# A Nanobody Against 4a-Hydroxytetrahydrobiopterin Dehydratase, Change by Change

The target is a bacterial 4a-hydroxytetrahydrobiopterin dehydratase, possibly one domain of a longer protein.

Target sequence: MKLTTEQIDQHLATLANGWKLNGHGHLYKEFTFDNFLDPLAFANKVAPIAEEMQHHPDLTISWGKFSVEIWTHDQNGITEKDFKLANQIEAI

Starting nanobody, numbered sequentially from its first residue: QVQLQESGGGLVQAGGSLRLSCAASGTEGIRYNMGWYRQAPGKEREFVAAIGRAGATDYADSVKGRFTISRDNAKNTVYLQMNSLKPEDTAVYYCAVRAYSEESIYPTDYWGQGTQVTVSS

Co-folded model of the target and the binder:
């Protein structure tokens, strides 16, 4: 179920620091590290969570950074499933 | 049953440094991350820094480049190294554990008692 702007704002207020909507309206956060291997390992921990949920984000890995972009494709927007995945990522 | 013990606060001159520590217990079997928040007189509690168990870090814009959060997994302890302190950093600093469940998108927060940091000009 696609969330309204007000619902998104309410969920963002409870989410960890750094989560926002990017320019495409997708849930987004950059996680910071001090090397290349740790963000890659972090992405490999995200993968089984996303697979279990059957909800797959876009991931970007670069030196010192892991970025994640989450949205609900068939709703062309943001749903509760996106926030659930974000919180599961925060629990890594 | 989560317990947090903060230490390392005190009085320091502007430009100086302090290192805060927070030891956690009662976290066995809990999925969580740890962080620091602060509350200045007359202000709301605000986020300072967080670190996940896998080492990912996050900082408030106001402290980036000056504060460093780190974790000693063997001691289940997080540290906040605060450099280039400003009077505006004066606050009670709280350690927090944020616990996550598979069934809810709403985490549960556990708080320490706080440690005072005072930065004189």
């Amino acid at each position: 179920m696609k969330l309204t702007t007000e619902q998104i704002d309410q969920h963002l207020a409870t989410l960890a620091n750094g989560w926002k909507l990017n320019g495409h309206g997708h849930l987004y956060k950059e996680f910071t590290f001090d090397n290349f291997l740790d963000p890659l390992a972090f992405a490999n921990k995200v993968a089984p969570i996303a697979e279990e949920m059957q909800h797959h984000p876009d991931l970007t890995i670069s030196w010192g950074k892991f970025s994640v972009e989450i949205w609900t494709h068939d709703q062309n927007g943001i749903t509760e499933k996106d926030f659930k995945l974000a919180n599961q990522i925060e629990a890594i | 049953q989560v317990q947090l013990q903060e230490s390392g606060g005190g009085l320091v001159q502007a430009g100086g440094s302090l290192r805060l520590s927070c030891a956690a217990s009662g976290t066995e079997g809990i999925r969580y991350n740890m962080g620091w928040y602060r509350q200045a007189p007359g202000k709301e509690r605000e986020f300072v820094a967080a670190i996940g168990r896998a080492g990912a870090t996050d900082y408030a814009d106001s402290v980036k480049g000056r504060f460093t959060i780190s974790r000693d997994n063997a001691k289940n302890t997080v540290y906040l190294q605060m450099n280039s302190l400003k009077p505006e950093d004066t606050a009670v600093y709280y350690c927090a554990v944020r616990a996550y469940s598979e069934e809810s998108i709403y985490p549960t927060d556990y708080w320490g008692q706080g440690t005072q940091v005072t930065v004189s000009s």

Every structure and every verdict on binding below was computed; none was measured in an experiment.

## T57G + Y100N

This design was built from the starting nanobody, the first current lead, with one change in CDR2 (T57G) and one in CDR3 (Y100N). It was predicted to be a far weaker binder, so the lead stayed as it was. T57 had paired backbone to backbone with the target's T32, while Y100 had lain against the target's N87, E90 and A91. The model found no reliable placement for either new residue. One plausible reason is that asparagine, smaller and not aromatic, could not fill the space tyrosine had covered.

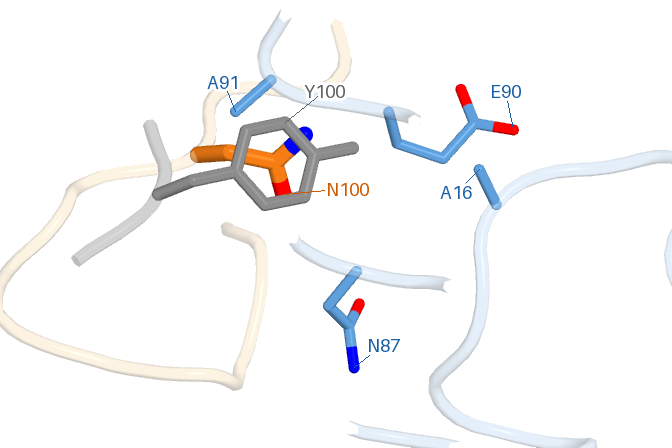
Close-up of Y100N, with the old side chain in gray, the new one in orange and target residues A16, N87, E90 and A91 in blue. Throughout, dashed lines are the polar contacts of just the one model drawn; the text goes by what most predictions agree on, which may be fewer bonds.

## R31Y + Y59Q

Here R31Y altered CDR1 and Y59Q altered the end of CDR2. Predicted affinity for the target fell far below that of the current lead, and neither change was kept. R31 had hydrogen-bonded to the target's Q88 and rested on its A91; Y59 had only grazed N17. Neither replacement could be placed with confidence. Tyrosine lacks arginine's positive charge and length, which may have cost the contact with Q88, but the two changes were not separated.

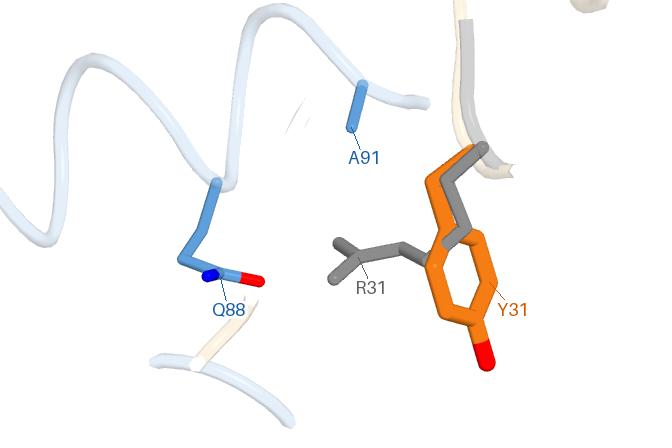
Close-up of R31Y, with target residues Q88 and A91.

## T57R + I105L

Set against the current lead, the design with T57R in CDR2 and I105L in CDR3 was predicted to be far superior, and it became the new lead. R57 kept the backbone pairing with the target's T32 and added side-chain contact with the same residue. L105 still touched F83 and K84 and kept its backbone hydrogen bond to N87, but exchanged contact with H11 for contact with E80. Elsewhere, the binder's D58 gained contact with K29, while S101 lost its backbone hydrogen bond to Q88. Arginine's longer side chain probably helped by covering more of T32, though the share owed to each change is unknown.

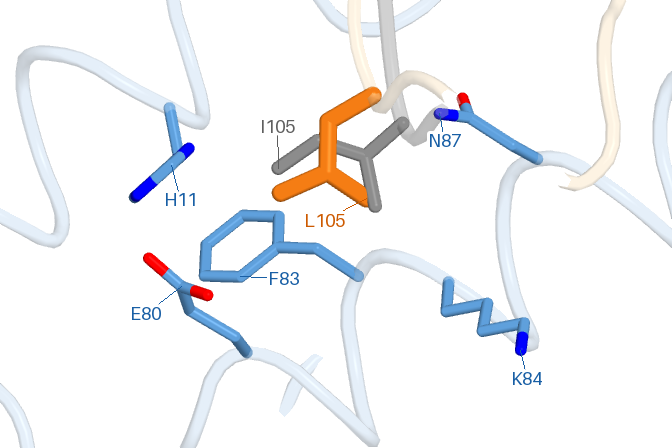
Close-up of I105L, with target residues H11, E80, F83, K84 and N87.

## D58Q + L105N

For binding to the target, the pair D58Q in CDR2 and L105N in CDR3 was predicted to be detrimental, by a plain margin, so the lead did not move. D58 had formed a salt bridge with the target's K29 and a hydrogen bond to N17; Q58 merely rested against both. N105 kept its contacts with F83 and K84 and its backbone bond to N87, and its side chain gained hydrogen bonds to E80. The binder's R98 also picked up bonds to the backbone of T14 and L15, and Y106 touched H11. With so much gained alongside the losses, the contacts do not explain the decline.

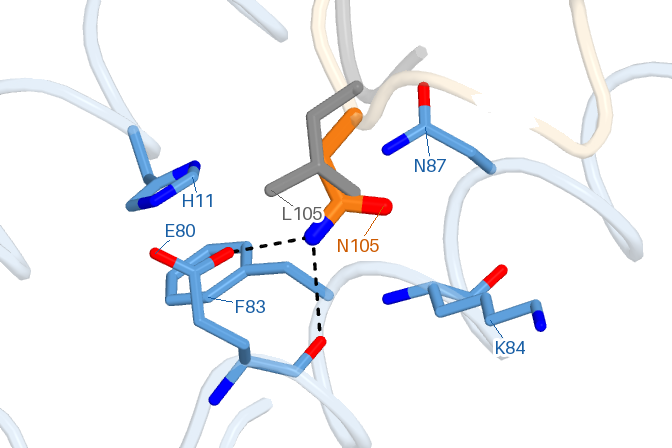
Close-up of L105N, with target residues H11, E80, F83, K84 and N87.

## Y32R + Y106R

This design took the current lead and put an arginine in CDR1 (Y32R) and another in CDR3 (Y106R). It was predicted to be a far weaker binder and was set aside. The local contacts hardly changed: position 32 still brushed the target's A91, and position 106 still lay against T14. The one recorded loss was elsewhere, where the binder's R53 gave up its hydrogen bond to the backbone of A91. That may have contributed, but it seems a small loss for so large a drop, which remains mostly unexplained.

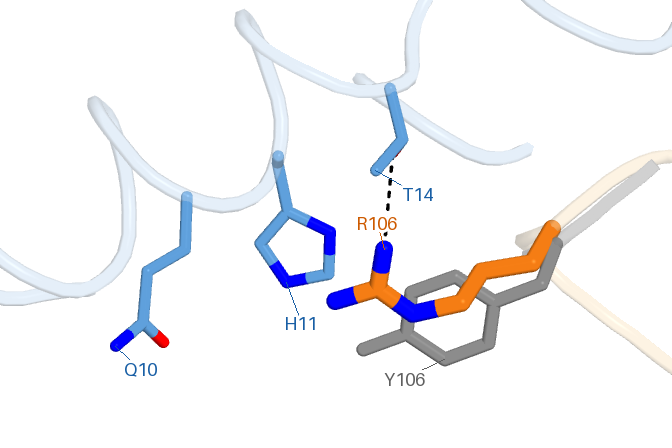
Close-up of Y106R, with target residues Q10, H11 and T14.

## D58H + Y106T

With D58H in CDR2 and Y106T in CDR3, predicted affinity for the target rose plainly above that of the current lead, and both changes were carried forward. H58 gave up aspartate's salt bridge with K29 and its hydrogen bond to N17, but rested against N17, G18 and K29. T106, much smaller than tyrosine, still touched T14. Around it in CDR3, R98 gained a hydrogen bond to the backbone of L15, L105 reached H11, and P107 reached T14. These added CDR3 contacts may outweigh the lost charge pair, although the design cannot show which change mattered more.

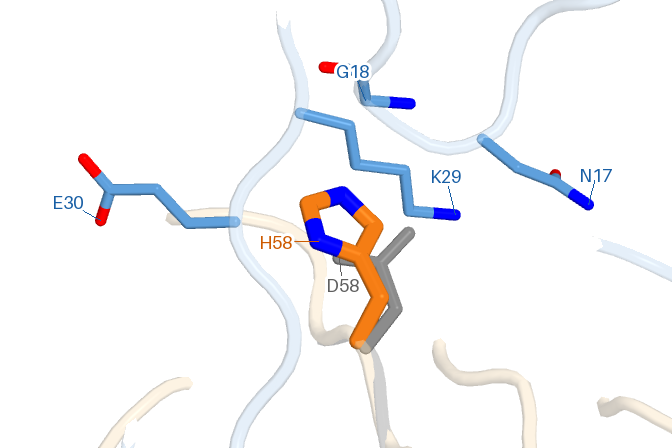
Close-up of D58H, with target residues N17, G18, K29 and E30.

## R57K + Y100N

The design with R57K in CDR2 and Y100N in CDR3 was compared with the current lead, and its binding was predicted to be far inferior. The lead was retained. K57 reproduced everything R57 had done: the backbone pairing and side-chain contact with T32, and the salt bridge with the target's D34. N100, by contrast, only skimmed N87, E90 and A91. The binder's R31 lost its bond to Q88, R53 its backbone pairing with I92, and A54 its contact with K45; L105 gained a backbone bond to T14. The likelier weak point is N100, too small to keep tyrosine's contacts.

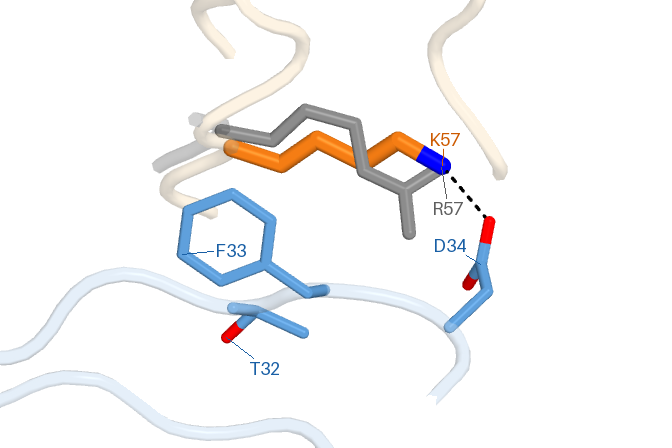
Close-up of R57K, with target residues T32, F33 and D34.

## A54I + Y100F

For binding to the target, A54I in CDR2 together with Y100F in CDR3 was predicted to be detrimental, by a plain but not extreme margin. Neither was adopted. I54 kept contact with the target's F42 and I92 but lost K45. F100 touched the same three residues as Y100: N87, E90 and A91. Phenylalanine differs from tyrosine only in lacking the polar hydroxyl, so that loss could matter, as could isoleucine's added bulk; the contacts do not decide between them.

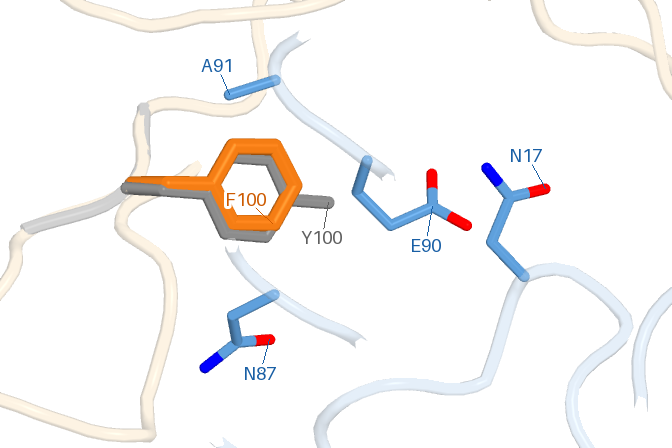
Close-up of Y100F, with target residues N17, N87, E90 and A91.

## R31L + N33D

Two CDR1 changes, R31L and N33D, were made to the current lead. The resulting design was predicted to be a far weaker binder and was dropped. R31 had hydrogen-bonded to the target's Q88, and N33 had bonded to both the backbone and the side chain of E90. Neither new residue could be placed reliably. Aspartate would bring a negative charge towards the negative E90, so repulsion is a reasonable suspicion, while leucine could not restore the bond to Q88.

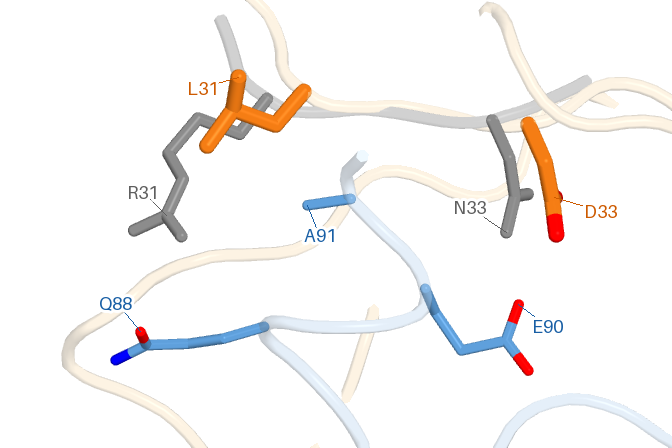
Close-up of R31L and N33D, with target residues Q88, E90 and A91.

## A56L + Y100G

When A56L in CDR2 was joined to Y100G in CDR3, predicted affinity for the target fell far below the current lead's, and the lead was unchanged. A56 had nestled among three aromatic residues of the target, F31, F33 and F42, and Y100 had covered N87, E90 and A91. The model gave no dependable position for either replacement. Glycine has no side chain with which to replace tyrosine's contacts, which probably hurt; whether the larger leucine also did harm cannot be told.

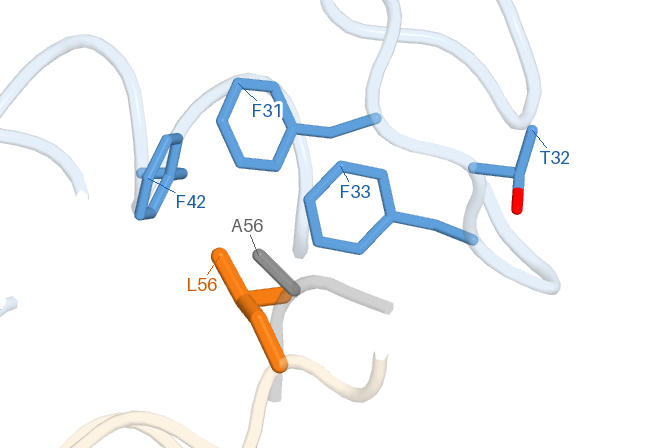
Close-up of A56L, with target residues F31, T32, F33 and F42.

## Y100Q + T106A

Both changes here, Y100Q and T106A, lay in CDR3. Measured against the current lead, the design was predicted to be far inferior and went no further. Q100 kept contact with the target's N87 but not with E90 or A91. A106 lost the touch on T14 that threonine had provided, and the binder's A54 no longer reached K45. Glutamine is polar but has no aromatic ring, which probably left this patch poorly covered, with the loss at 106 a possible contributor.

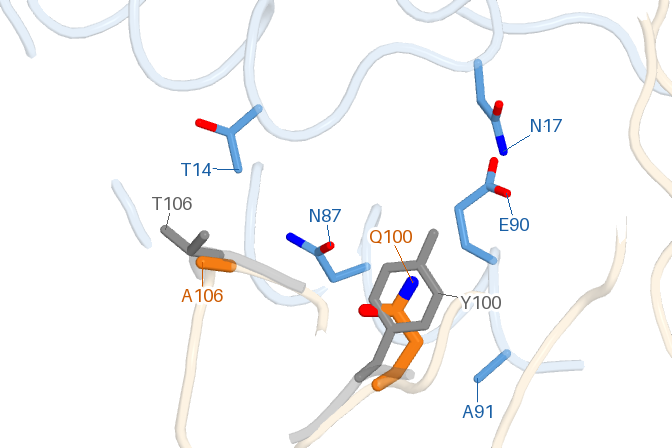
Close-up of Y100Q and T106A, with target residues T14, N17, N87, E90 and A91.

## G52S + R98W

For binding to the target, G52S in CDR2 combined with R98W in CDR3 was predicted to be strongly detrimental. The current lead stood. G52 had made only slight contact with the target's I92, whereas the side chain of R98 had hydrogen-bonded to the backbone of L15. Neither substitute settled into a trustworthy position. Tryptophan is bulky and uncharged, so it probably made a poor stand-in for arginine, though serine's part was not tested separately.

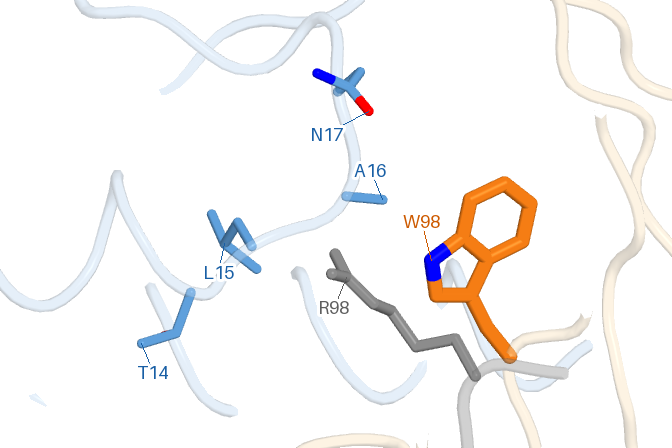
Close-up of R98W, with target residues T14, L15, A16 and N17.

## H58N + D109T

This design added H58N in CDR2 and D109T, near the end of CDR3, to the current lead. It was predicted to be a plainly stronger binder and became the new lead. H58 had only rested against N17, G18 and K29; N58 hydrogen-bonded to the backbone of N17 and to K29, which it also still touched. Position 109 had no lasting contact with the target before or after. The binder's Y37 gained a bond to the backbone of A16, and P107 moved from T14 to L15. Asparagine's small polar side chain seems well suited to this spot and is the likelier source of the gain, though D109T was never tested alone.

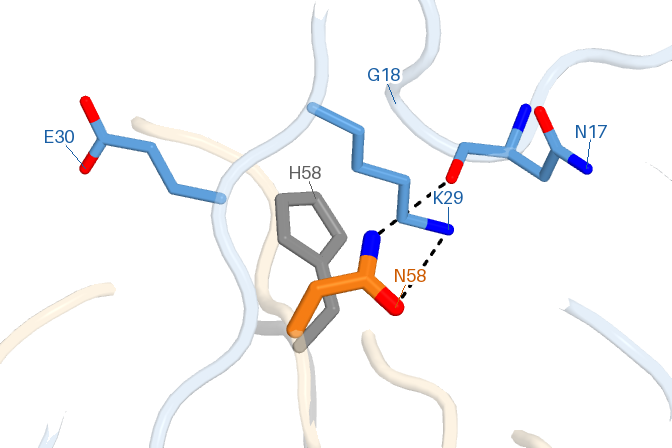
Close-up of H58N, with target residues N17, G18, K29 and E30.

## G55N + L105D

With G55N in CDR2 and L105D in CDR3, predicted affinity for the target stayed about level with the current lead, which was therefore kept. N55, like G55, only brushed T32 and F33. D105 lost leucine's contacts with E80, F83 and K84 and the backbone bond to H11, but kept the one to N87. The binder's A54 and P107 also let go of I92 and L15. In compensation, N33 bonded to N17, and Y37 switched from A16 to N17. These new polar contacts may have balanced the losses.

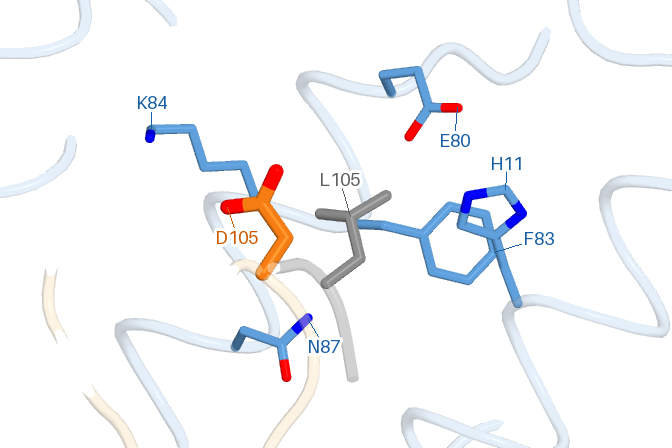
Close-up of L105D, with target residues H11, E80, F83, K84 and N87.

## Y100K + T106H

The CDR3 pair Y100K and T106H was set against the current lead, and its binding was predicted to be far inferior, so neither change was taken up. K100 touched the target's Q88 and A91 but no longer N87 or E90. H106 did better locally, with a hydrogen bond to H11 and contact with T14, and F47 gained G18. Even so, Y37 lost its bond to A16, L105 its contact with F83, and P107 its contact with L15. Lysine's flexible, non-aromatic chain was probably a poor replacement for tyrosine's ring.

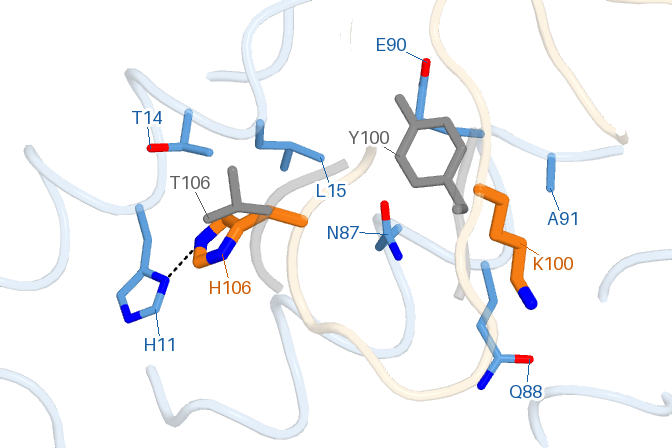
Close-up of Y100K and T106H, with target residues H11, T14, L15, N87, Q88, E90 and A91.

## Y32F + R57F

For binding to the target, Y32F in CDR1 with R57F in CDR2 was predicted to be strongly detrimental, leaving the current lead in place. Y32 had only brushed E90 and A91, and F32 touched nothing steadily. F57 kept the backbone pairing with T32 and lay against T32, F33 and D34, but being uncharged it could not keep arginine's salt bridge with D34, a likely part of the cost. T106 gained T14, while Y37 lost A16, A56 lost F42, and N58 lost its bond to the backbone of N17.

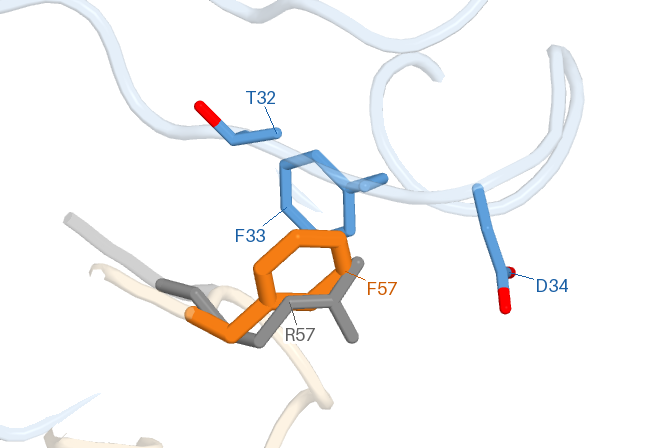
Close-up of R57F, with target residues T32, F33 and D34.

## G52E + L105Q

This design placed G52E in CDR2 and L105Q in CDR3 of the current lead. It was predicted to be a far weaker binder, and the lead was retained. E52 made new contacts: a salt bridge with the target's K29, a hydrogen bond to N17 and contact with F31. It also sat close to E90, and repulsion between those two negative charges may have hurt. Q105 touched only K84 and lost both backbone bonds, to H11 and N87. Y37 moved from A16 to N17, F47 gained G18 and R53 bonded to the backbone of I92, while A54 lost I92 and A56 lost F42.

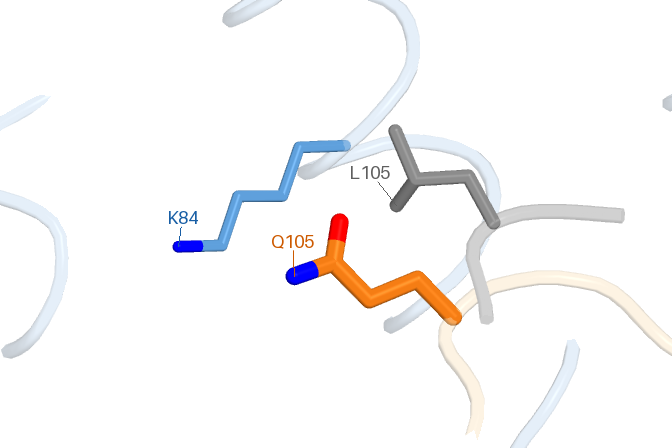
Close-up of L105Q, with the old binder laid onto the new pose and target residue K84.

## The final design

The overall best was the design that introduced H58N + D109T. It differs from the starting nanobody by T57R, D58N, I105L, Y106T and D109T, and was predicted to bind far better.

Final nanobody: QVQLQESGGGLVQAGGSLRLSCAASGTEGIRYNMGWYRQAPGKEREFVAAIGRAGARNYADSVKGRFTISRDNAKNTVYLQMNSLKPEDTAVYYCAVRAYSEESLTPTTYWGQGTQVTVSS

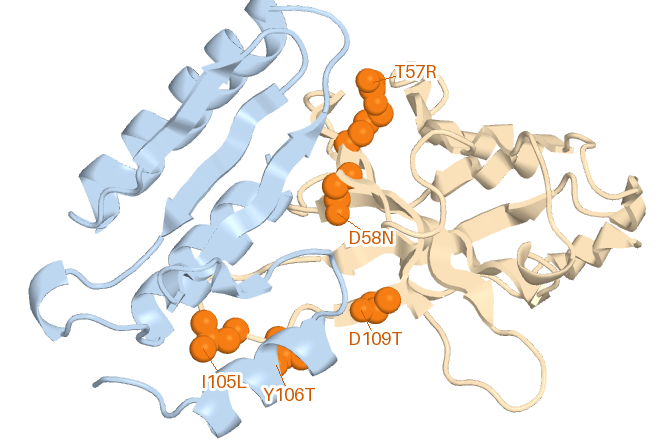
The whole final complex, with the target in pale blue, the binder in pale orange and the side chains that differ from the start shown as orange spheres.

## What this target wants from a binder

The predictions favor an aromatic residue with a hydroxyl, tyrosine, at position 100, against the target's N87, E90 and A91. Asparagine, glycine, glutamine and lysine all accompanied large predicted losses, and phenylalanine a smaller one. Each came with a second change, but the pattern is consistent.

In CDR2, they favor arginine at 57, where it can pair with D34. Lysine made the same contacts but was tried only beside a damaging partner, so it remains open. At 58, near N17 and K29, a small polar asparagine looks best; histidine was an improvement on aspartate, and glutamine came with a decline. Small alanines at 54 and 56 fit beside the target's aromatic residues, and larger replacements came with losses. Glycine at 52 is best left alone, particularly with E90 close enough to repel a negative charge.

In CDR1, the predictions favor keeping R31 for Q88 and N33 for E90, and avoiding a negative charge at 33. In CDR3, R98 is worth keeping for its bond to the backbone of L15. Threonine at 106 accompanied a gain, whereas arginine, alanine and histidine there came with large losses that their partners may have caused. Position 105 is less clear: leucine belongs to the best design, yet aspartate was tolerated, so greasy contact there does not seem essential.